Fitting a nanobody to ferrous iron transport protein A

The site on this target, ferrous iron transport protein A from the Bacteroidota/Chlorobiota group, poses a mixed chemical problem. Its strands carry hydrophobic side chains beside polar ones, and its loops carry charges of both signs. A binder has to cover the greasy parts while compensating any polar group it takes away from water.

Target sequence: MPLHRTKKGQRIRIHSMPHGPLRAQFIRMGISEGDSATCFERLPGGTVVLQKNRQQIAIGRSLANEILIVIVDESKD

Starting nanobody: QVQLQESGGGLVQPGGSLRLSCAASGSVSRIEQMGWYRQPPGKQREWVATITRRGTTYYADSVKGRFAISRDNAKNTVYLQMNDLKPEDTAVYYCNAAGRYGPSWGQGTQVTVSS

Backbone model:
């Protein structure tokens, strides 16, 4: 599902990222496919703030809508 | 690898209903999440709905209240019940499976909503 649809407090894994200049920028900031993070906050305008270790990373709405994620940390049955 | 087989597409009048099915086979134990995307004519593929392993559901705003995603716990099959269909829902619908592997996609099923 798109990263844009995650909610505050959800743990996620980055599943797929778009190609192009924004992909390269986020890889330089330490976001790559397979990484786990937590949705720290959703800002007005649709920006998603991810918490990865001690780093907070703001992802704008347009890119957050193109990044595919998997919801992680679903408890065992 | 996971293989996905969609079915249930067709031609329907505005206000009508369809139920799409997606059967998963292969490495199904590695699936953490399944969902539906659609590609309208001349547009990019867009997300529609997602169901997690635990059964939590998520919807695009454009389909919320009209579409329902569900899963048959025994069959590795996910359904999309589409109600109150509109011409804007016309698209090829793709099933998607995600996990600790690259994305898996079905070949798509055409849904056409026209009078």
């Amino acid at each position: 599902m798109p990263l844009h649809r995650t909610k505050k407090g959800q743990r996620i894994r980055i599943h797929s990222m778009p190609h192009g200049p924004l992909r390269a920028q986020f890889i330089r900031m330490g976001i790559s496919e397979g990484d786990s993070a937590t949705c720290f906050e959703r800002l007005p305008g649709g920006t998603v703030v991810l918490q990865k270790n001690r780093q907070q990373i703001a992802i704008g709405r347009s890119l957050a809508n193109e990044i595919l994620i998997v919801i992680v940390d679903e408890s065992k049955d | 690898q996971v293989q996905l087989q969609e079915s249930g597409g067709g031609l329907v009048q505005p206000g009508g209903s369809l139920r799409l099915s997606c059967a998963a086979s292969g490495s199904v134990s590695r699936i953490e999440q399944m969902g539906w995307y659609r590609q309208p004519p001349g547009k990019q593929r867009e997300w529609v709905a997602t169901i997690t392993r635990r059964g939590t559901t998520y919807y695009a705003d454009s389909v919320k209240g009209r579409f329902a995603i569900s899963r048959d716990n025994a069959k590795n099959t996910v359904y999309l019940q589409m109600n109150d269909l509109k011409p804007e829902d016309t698209a090829v619908y793709y099933c998607n499976a995600a996990g600790r592997y690259g994305p898996s996609w079905g070949q798509g099923t055409q849904v056409t909503v026209s009078s």

None of these binders has been made or assayed; structures and outcomes alike are computed. Numbering runs sequentially along each chain, without an antibody scheme. All mutations are in the binder, and each variant is built on and compared with the reference, the best design so far.

Problem 1. In the binder's CDR2 loop, Thr50 rests on target Met1, while Arg54 touches target Glu74 and forms a salt bridge with Asp77. In CDR3, Gly99 makes a backbone hydrogen bond to target Arg13. Are T50S, R54H and G99M together predicted to hurt binding?

Solution. Yes, predicted binding suffers. No reliable bound arrangement emerges, and the blame cannot be divided among the three mutations.

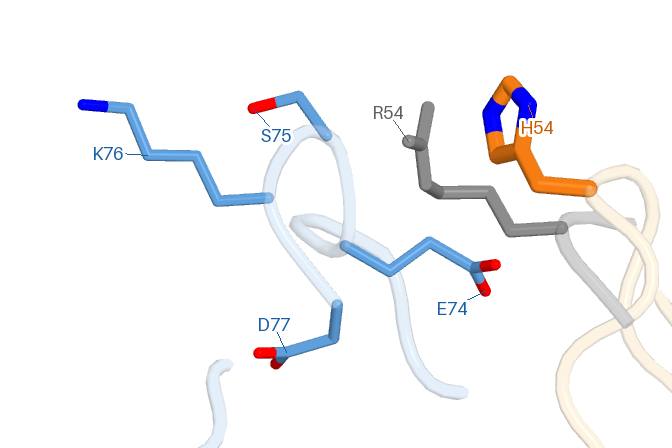
R54H is shown near target Glu74 and Asp77, with the old side chain gray, the new one orange and target residues blue. In every panel, a dashed line is a polar contact in that particular model; the text counts only contacts that most of the models share.

Problem 2. R54Y alone replaces the arginine that meets target Glu74 and Asp77. How does modelled binding shift, if at all?

Solution. It hardly shifts, so the reference stays. Tyr54 lies against target Asp73, and this packing may offset the lost salt bridge.

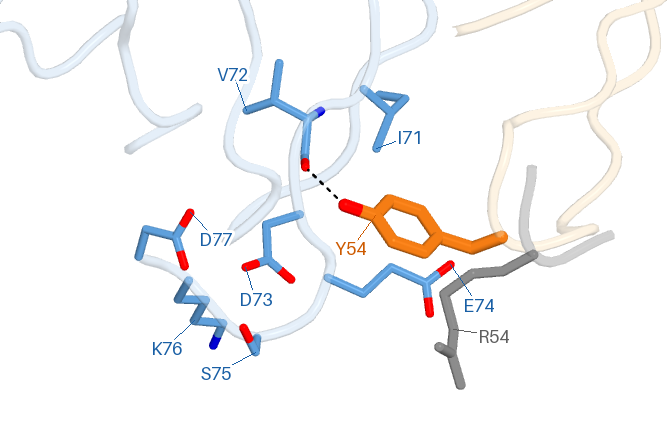
R54Y is shown beside target Ile71 through Asp77.

Problem 3. G99E adds an acidic side chain where the binder's backbone bonds to target Arg13. Is this variant predicted to bind worse than the reference?

Solution. No, it is about equivalent and is not kept. The backbone bond moves to target His15, and binder Arg100 no longer sits near the like-charged target Arg13, without evident benefit.

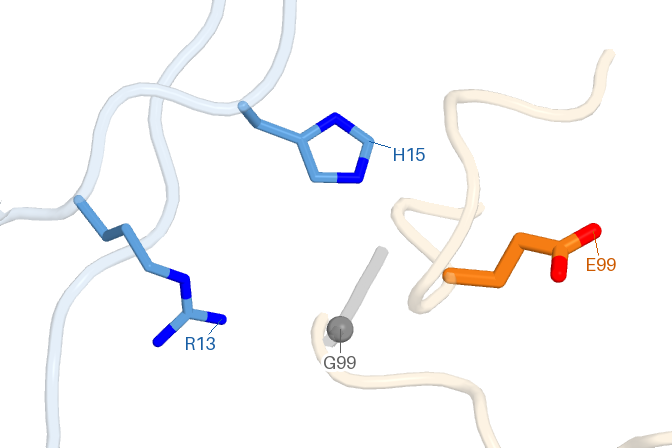
G99E is shown with target Arg13 and His15.

Problem 4. Binder Thr52, in CDR2, sits against target Ile71. True or false: T52M is expected to favor binding.

Solution. False; it strongly disfavors predicted binding. The variant has no dependable placement on the target, perhaps because the long methionine cannot fit where a compact threonine does.

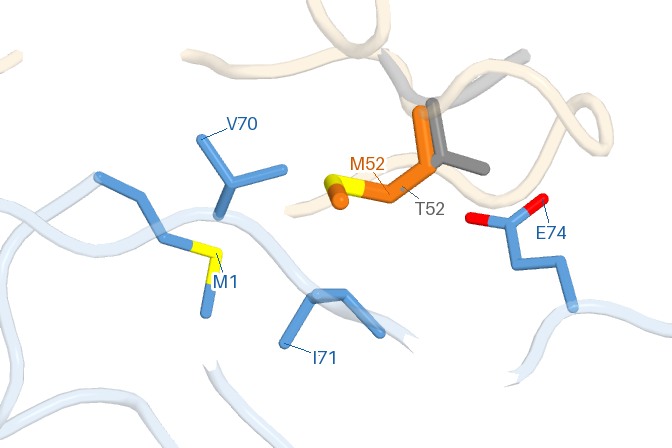
T52M, laid onto the earlier design's pose, is shown near target Met1, Val70 and Ile71.

Problem 5. Binder Gln33, in CDR1, hydrogen-bonds to the backbone of target Ile69 and Ile71 and touches Val70. Binder Arg54 pairs with target Asp77, and Gly102 in CDR3 grazes target His15. Does combining Q33F, R54T and G102E raise, lower or preserve computed binding?

Solution. It lowers it sharply, leaving no trustworthy complex to inspect. Removing two polar anchors at once is a plausible cause.

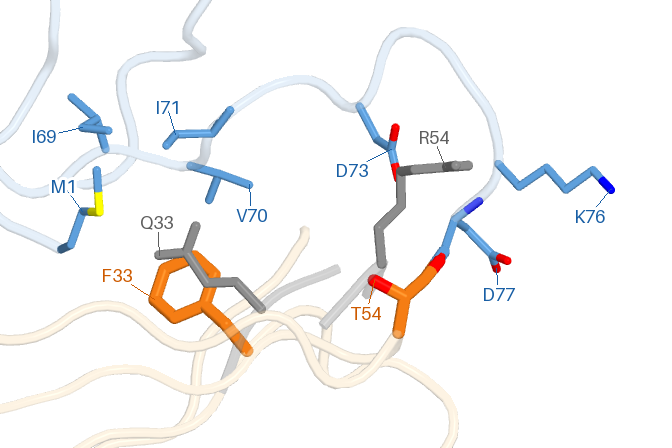
Q33F and R54T are shown with target Ile69, Val70, Ile71 and Asp77.

Problem 6. Binder Gln33 holds the target backbone, Tyr58 in CDR2 touches target Met1 and Ile71 and bonds to Gln10, and Arg100 in CDR3 lies near target Arg13. Briefly, what do Q33M, Y58F and R100Q do to predicted binding?

Solution. They impair it, and no clear binding mode appears. Losing hydrogen-bonding groups at binder positions 33 and 58 may outweigh any relief of charge repulsion.

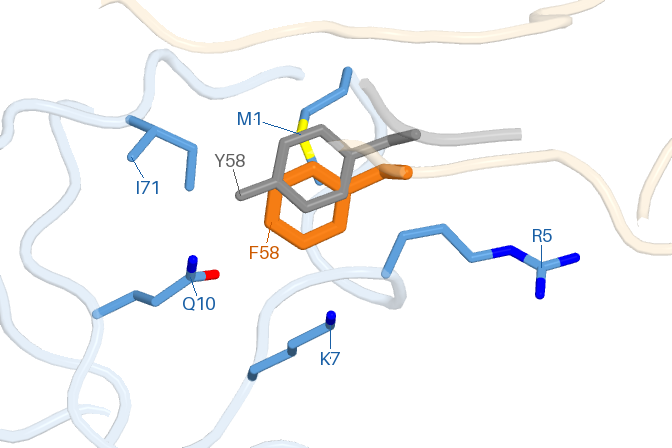
Y58F is shown with target Met1, Gln10 and Ile71.

Problem 7. Binder Thr56, in CDR2, has no steady partner. In CDR3, Ala98 touches target His15 and Gly99 bonds to target Arg13. Would T56E, A98L and G99A be expected to hurt binding?

Solution. No, they help predicted binding, and this variant becomes the reference. Leu98 spans target His15, Leu68 and Val70, the Ala99 backbone bonds to His15, and Glu56 finds no steady partner. Binder Tyr37 and Pro103 gain packing on target Pro2 and Leu68 respectively, while the hydrogen bond to target Gln10 and a salt bridge to target Arg5 disappear. Fuller hydrophobic coverage is a likely reason, though no mutation can be credited alone.

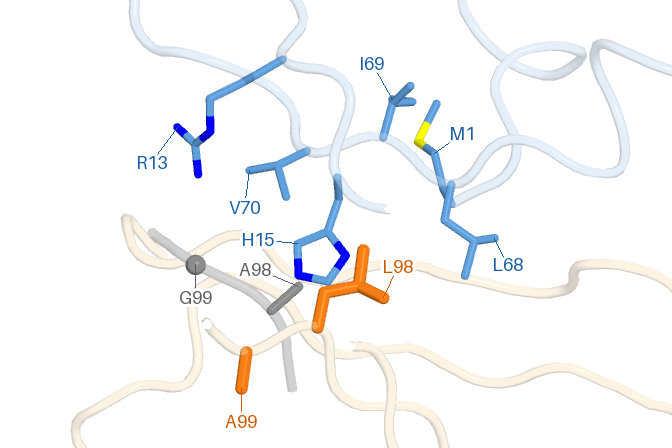
A98L and G99A are shown with target Arg13, His15, Leu68 and Val70.

Problem 8. L98M puts a flexible, unbranched chain in place of the leucine on target His15, Leu68 and Val70. Which way, if any, does modelled binding move?

Solution. It moves downward. Met98 reaches the same residues, but binder Pro103 loses its contact with target Ser16. Methionine may fit less snugly or cost more to hold still.

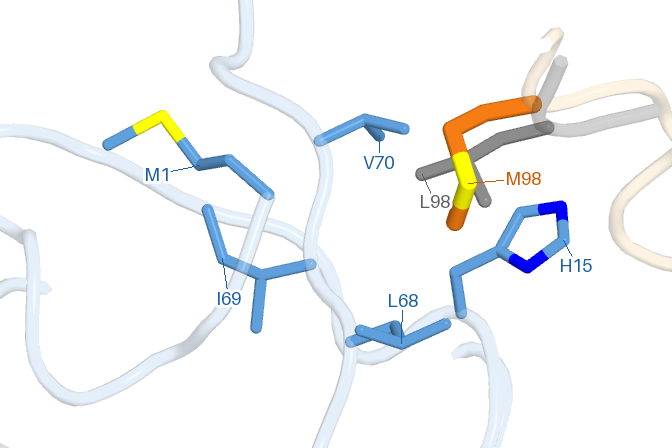
L98M is shown with target His15, Leu68 and Val70.

Problem 9. Binder Tyr58 now leans on target Ile71, Leu98 covers target His15, Leu68 and Val70, and Ala99 bonds to that histidine. Is a variant with Y58N, L98Y and A99S a poorer predicted binder than the reference?

Solution. Yes, much poorer, with no convincing docked structure. Tyrosine may be too bulky at position 98, but the other mutations could also contribute.

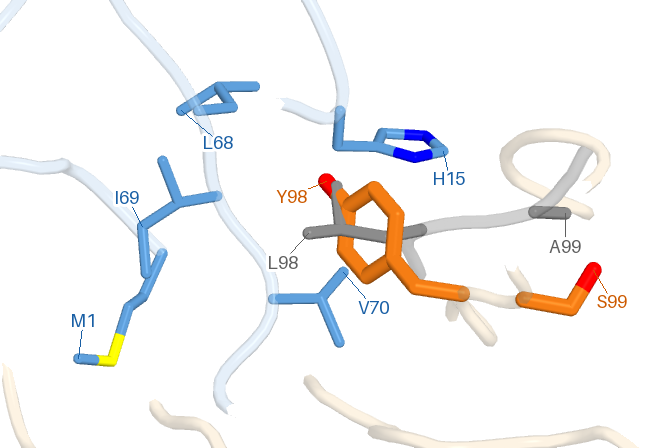
L98Y and A99S are shown with target His15, Leu68 and Val70.

Problem 10. L98V shortens the side chain covering target His15, Leu68 and Val70. True or false: this favors computed binding.

Solution. False; computed binding falls steeply, and the nanobody's placement becomes uncertain. Since the starting design docks with a smaller alanine here, valine's branching next to the backbone may matter as well as its shorter reach.

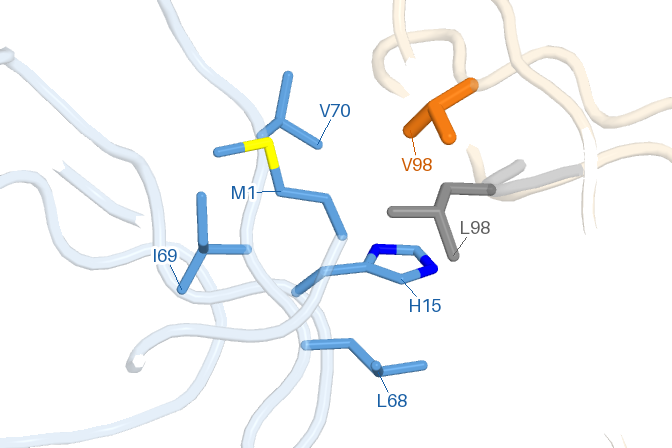
L98V is shown with target His15, Leu68 and Val70.

Problem 11. Binder Pro103, in CDR3, lies against target Ser16 and Leu68. Does P103H raise, lower or preserve predicted binding?

Solution. It lowers it. His103 only brushes target His15 and Ser16, and binder Glu32 leaves target Val70. A new backbone bond from binder Gly102 to target His15 apparently cannot repay the lost packing.

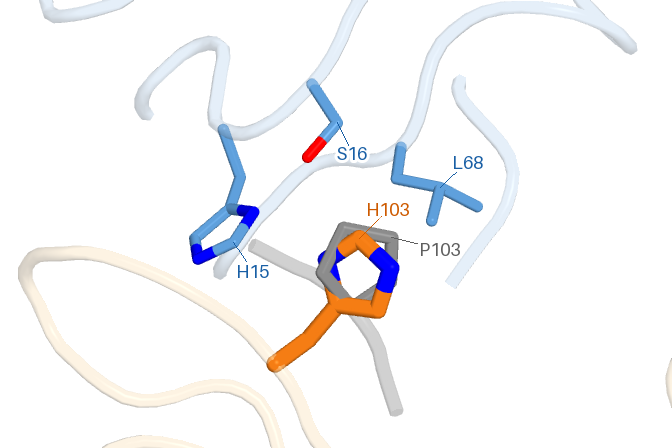
P103H is shown with target His15, Ser16 and Leu68.

Problem 12. Y58R, L98I and G102S alter the residues that respectively touch target Ile71, cover the patch around target Leu68 and skim target His15. In short, what is the expected effect on binding?

Solution. It is badly impaired, with no well-defined complex predicted. Isoleucine branches next to the backbone as valine does, which fits the earlier inference, although this variant does not isolate it.

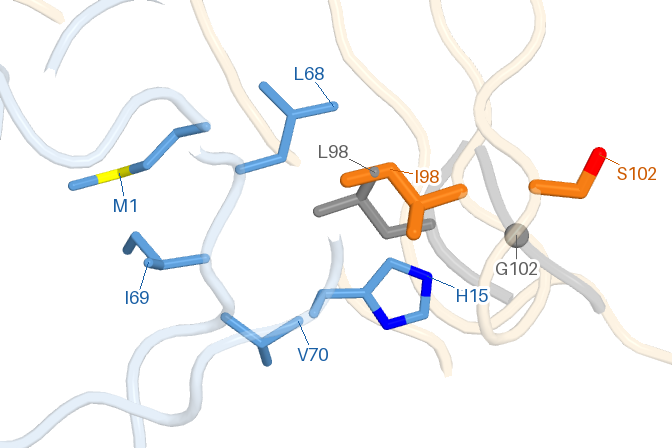
L98I and G102S are shown with target His15, Leu68 and Val70.

Problem 13. A99H places a ring on the binder residue whose backbone bonds to target His15. Does it harm modelled binding?

Solution. No, it is essentially neutral, and the reference keeps alanine. His99 makes the same bond, suggesting that the backbone matters more here than the side chain.

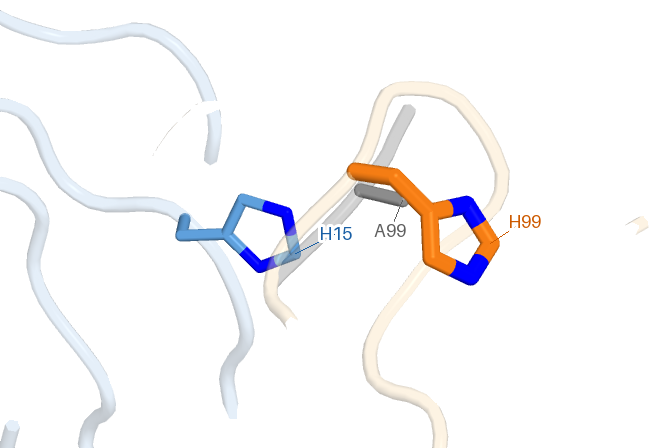
A99H is shown with target His15.

Problem 14. In the current reference, binder Arg54 touches target Asp73 and forms a salt bridge with it. How, if at all, does R54Y shift predicted binding?

Solution. It shifts far upward, and this variant becomes the reference. Tyr54 nestles against target Val72, Asp73, Lys76 and Asp77, hydrogen-bonding to Asp77 and the Asp73 backbone. Salt bridges also form from binder Arg53 to target Asp77 and from binder Glu56 to target Lys76. The ring seems to settle this target loop between complementary charges. The same mutation is neutral in the starting design, possibly because Glu56 is absent there, though the CDR3 differences may also count.

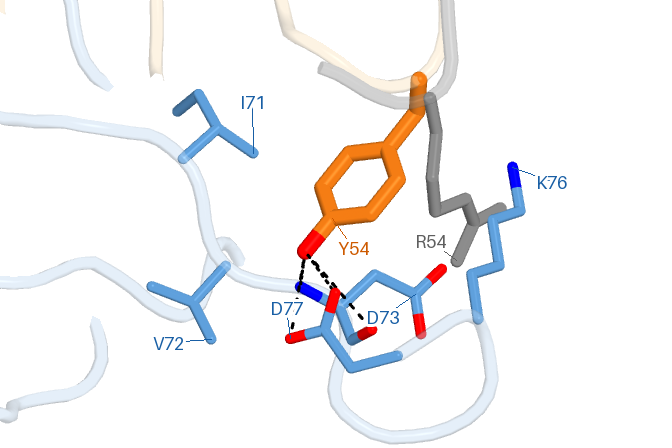
R54Y is shown with target Val72, Asp73, Lys76 and Asp77.

Problem 15. Y54I substitutes an aliphatic side chain for the tyrosine on target Val72, Asp73, Lys76 and Asp77. Is computed binding worse than for the reference?

Solution. Yes, far worse. Ile54 reaches only target Asp73, the bridge from binder Glu56 to target Lys76 breaks, and binder Tyr37 loses a bond to the target Met1 backbone. Hydrophobicity alone seems a poor substitute for tyrosine's ring and hydroxyl.

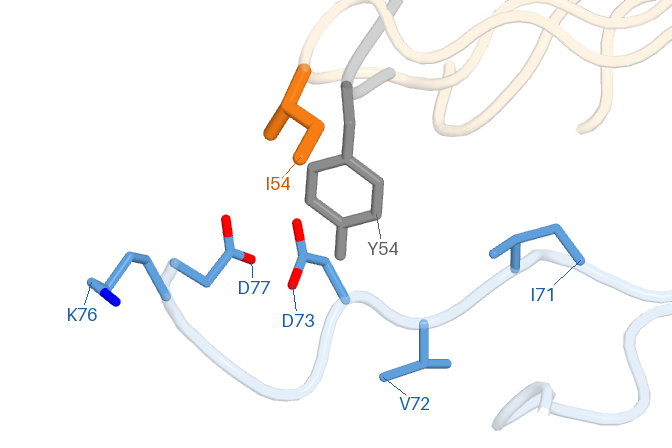
Y54I is shown with target Val72, Asp73, Lys76 and Asp77.

Problem 16. Binder Tyr54 holds that same target loop, Tyr58 now touches target Met1 and bonds to Gln10, and binder Ala99 bonds to target His15. True or false: Y54K, Y58R and A99H together favor predicted binding.

Solution. False; they disfavor it greatly. Lys54 touches only target Asp73, and binder Arg53 loses its salt bridge. Arg58 keeps the Gln10 bond and meets target Ile71, His99 keeps its backbone bond, and binder Tyr37 and Thr50 lose contacts with target Met1. Given the previous variant, losing Tyr54 probably contributes.

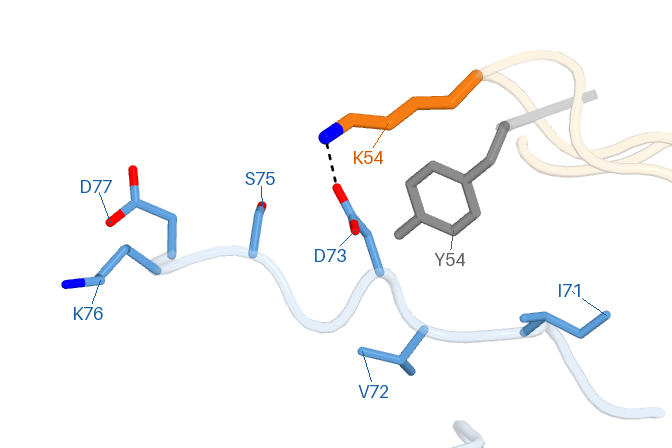
Y54K is shown with target Val72, Asp73, Lys76 and Asp77.

Problem 17. Q33F alone replaces the glutamine that touches target Val70 and bonds to the backbone of Ile69 and Ile71. Is modelled binding raised, lowered or preserved?

Solution. It is lowered severely, and no credible bound structure results. Phenylalanine is bulkier and lacks the amide, so it probably leaves the target's backbone groups without partners.

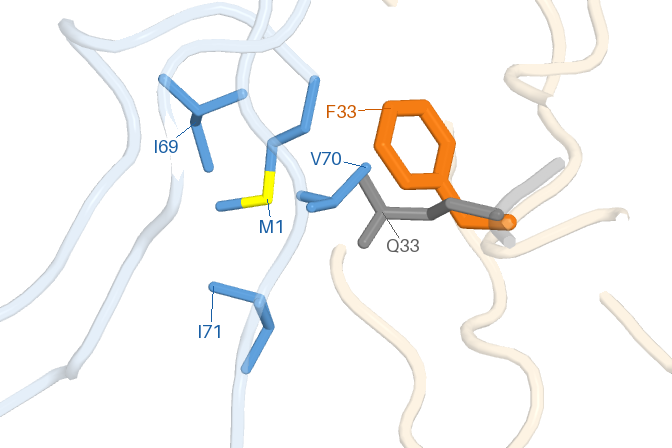
Q33F, laid onto the earlier design's pose, is shown near target Ile69, Val70 and Ile71.

The best design overall is the variant from Problem 14, carrying R54Y, T56E, A98L and G99A. It is predicted to bind far better than the start, and its interface is modelled with confidence.

Final nanobody: QVQLQESGGGLVQPGGSLRLSCAASGSVSRIEQMGWYRQPPGKQREWVATITRYGETYYADSVKGRFAISRDNAKNTVYLQMNDLKPEDTAVYYCNALARYGPSWGQGTQVTVSS

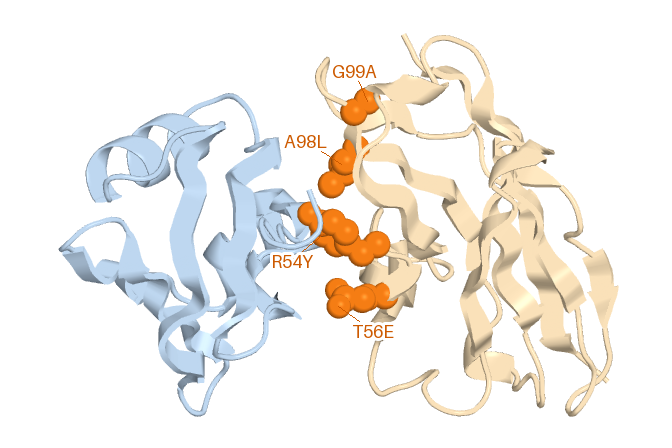
The whole final complex is shown with the target pale blue, the binder pale orange and the side chains that differ from the start as orange spheres.

Along the target's strands, the predictions favor a binder with glutamine at 33 to bond to the backbone, a compact threonine at 52 against target Ile71, leucine at 98 across target His15, Leu68 and Val70, and proline at 103 on target Ser16 and Leu68. Binder position 99 works through its backbone and accepts several side chains. The unmutated binder Glu32 pairs with target Arg13, while framework Tyr37 and Trp47 cover the target's N-terminus.

At the target loop from Val72 to Asp77, the predictions favor tyrosine at binder position 54, flanked by Arg53 and Glu56 as charge partners. They argue against isoleucine at 54, phenylalanine at 33, methionine at 52, histidine at 103, and valine or methionine at 98. Lysine at 54, isoleucine or tyrosine at 98 and replacements for Tyr58 also fare poorly, but they appear only alongside other mutations, so those warnings are less certain.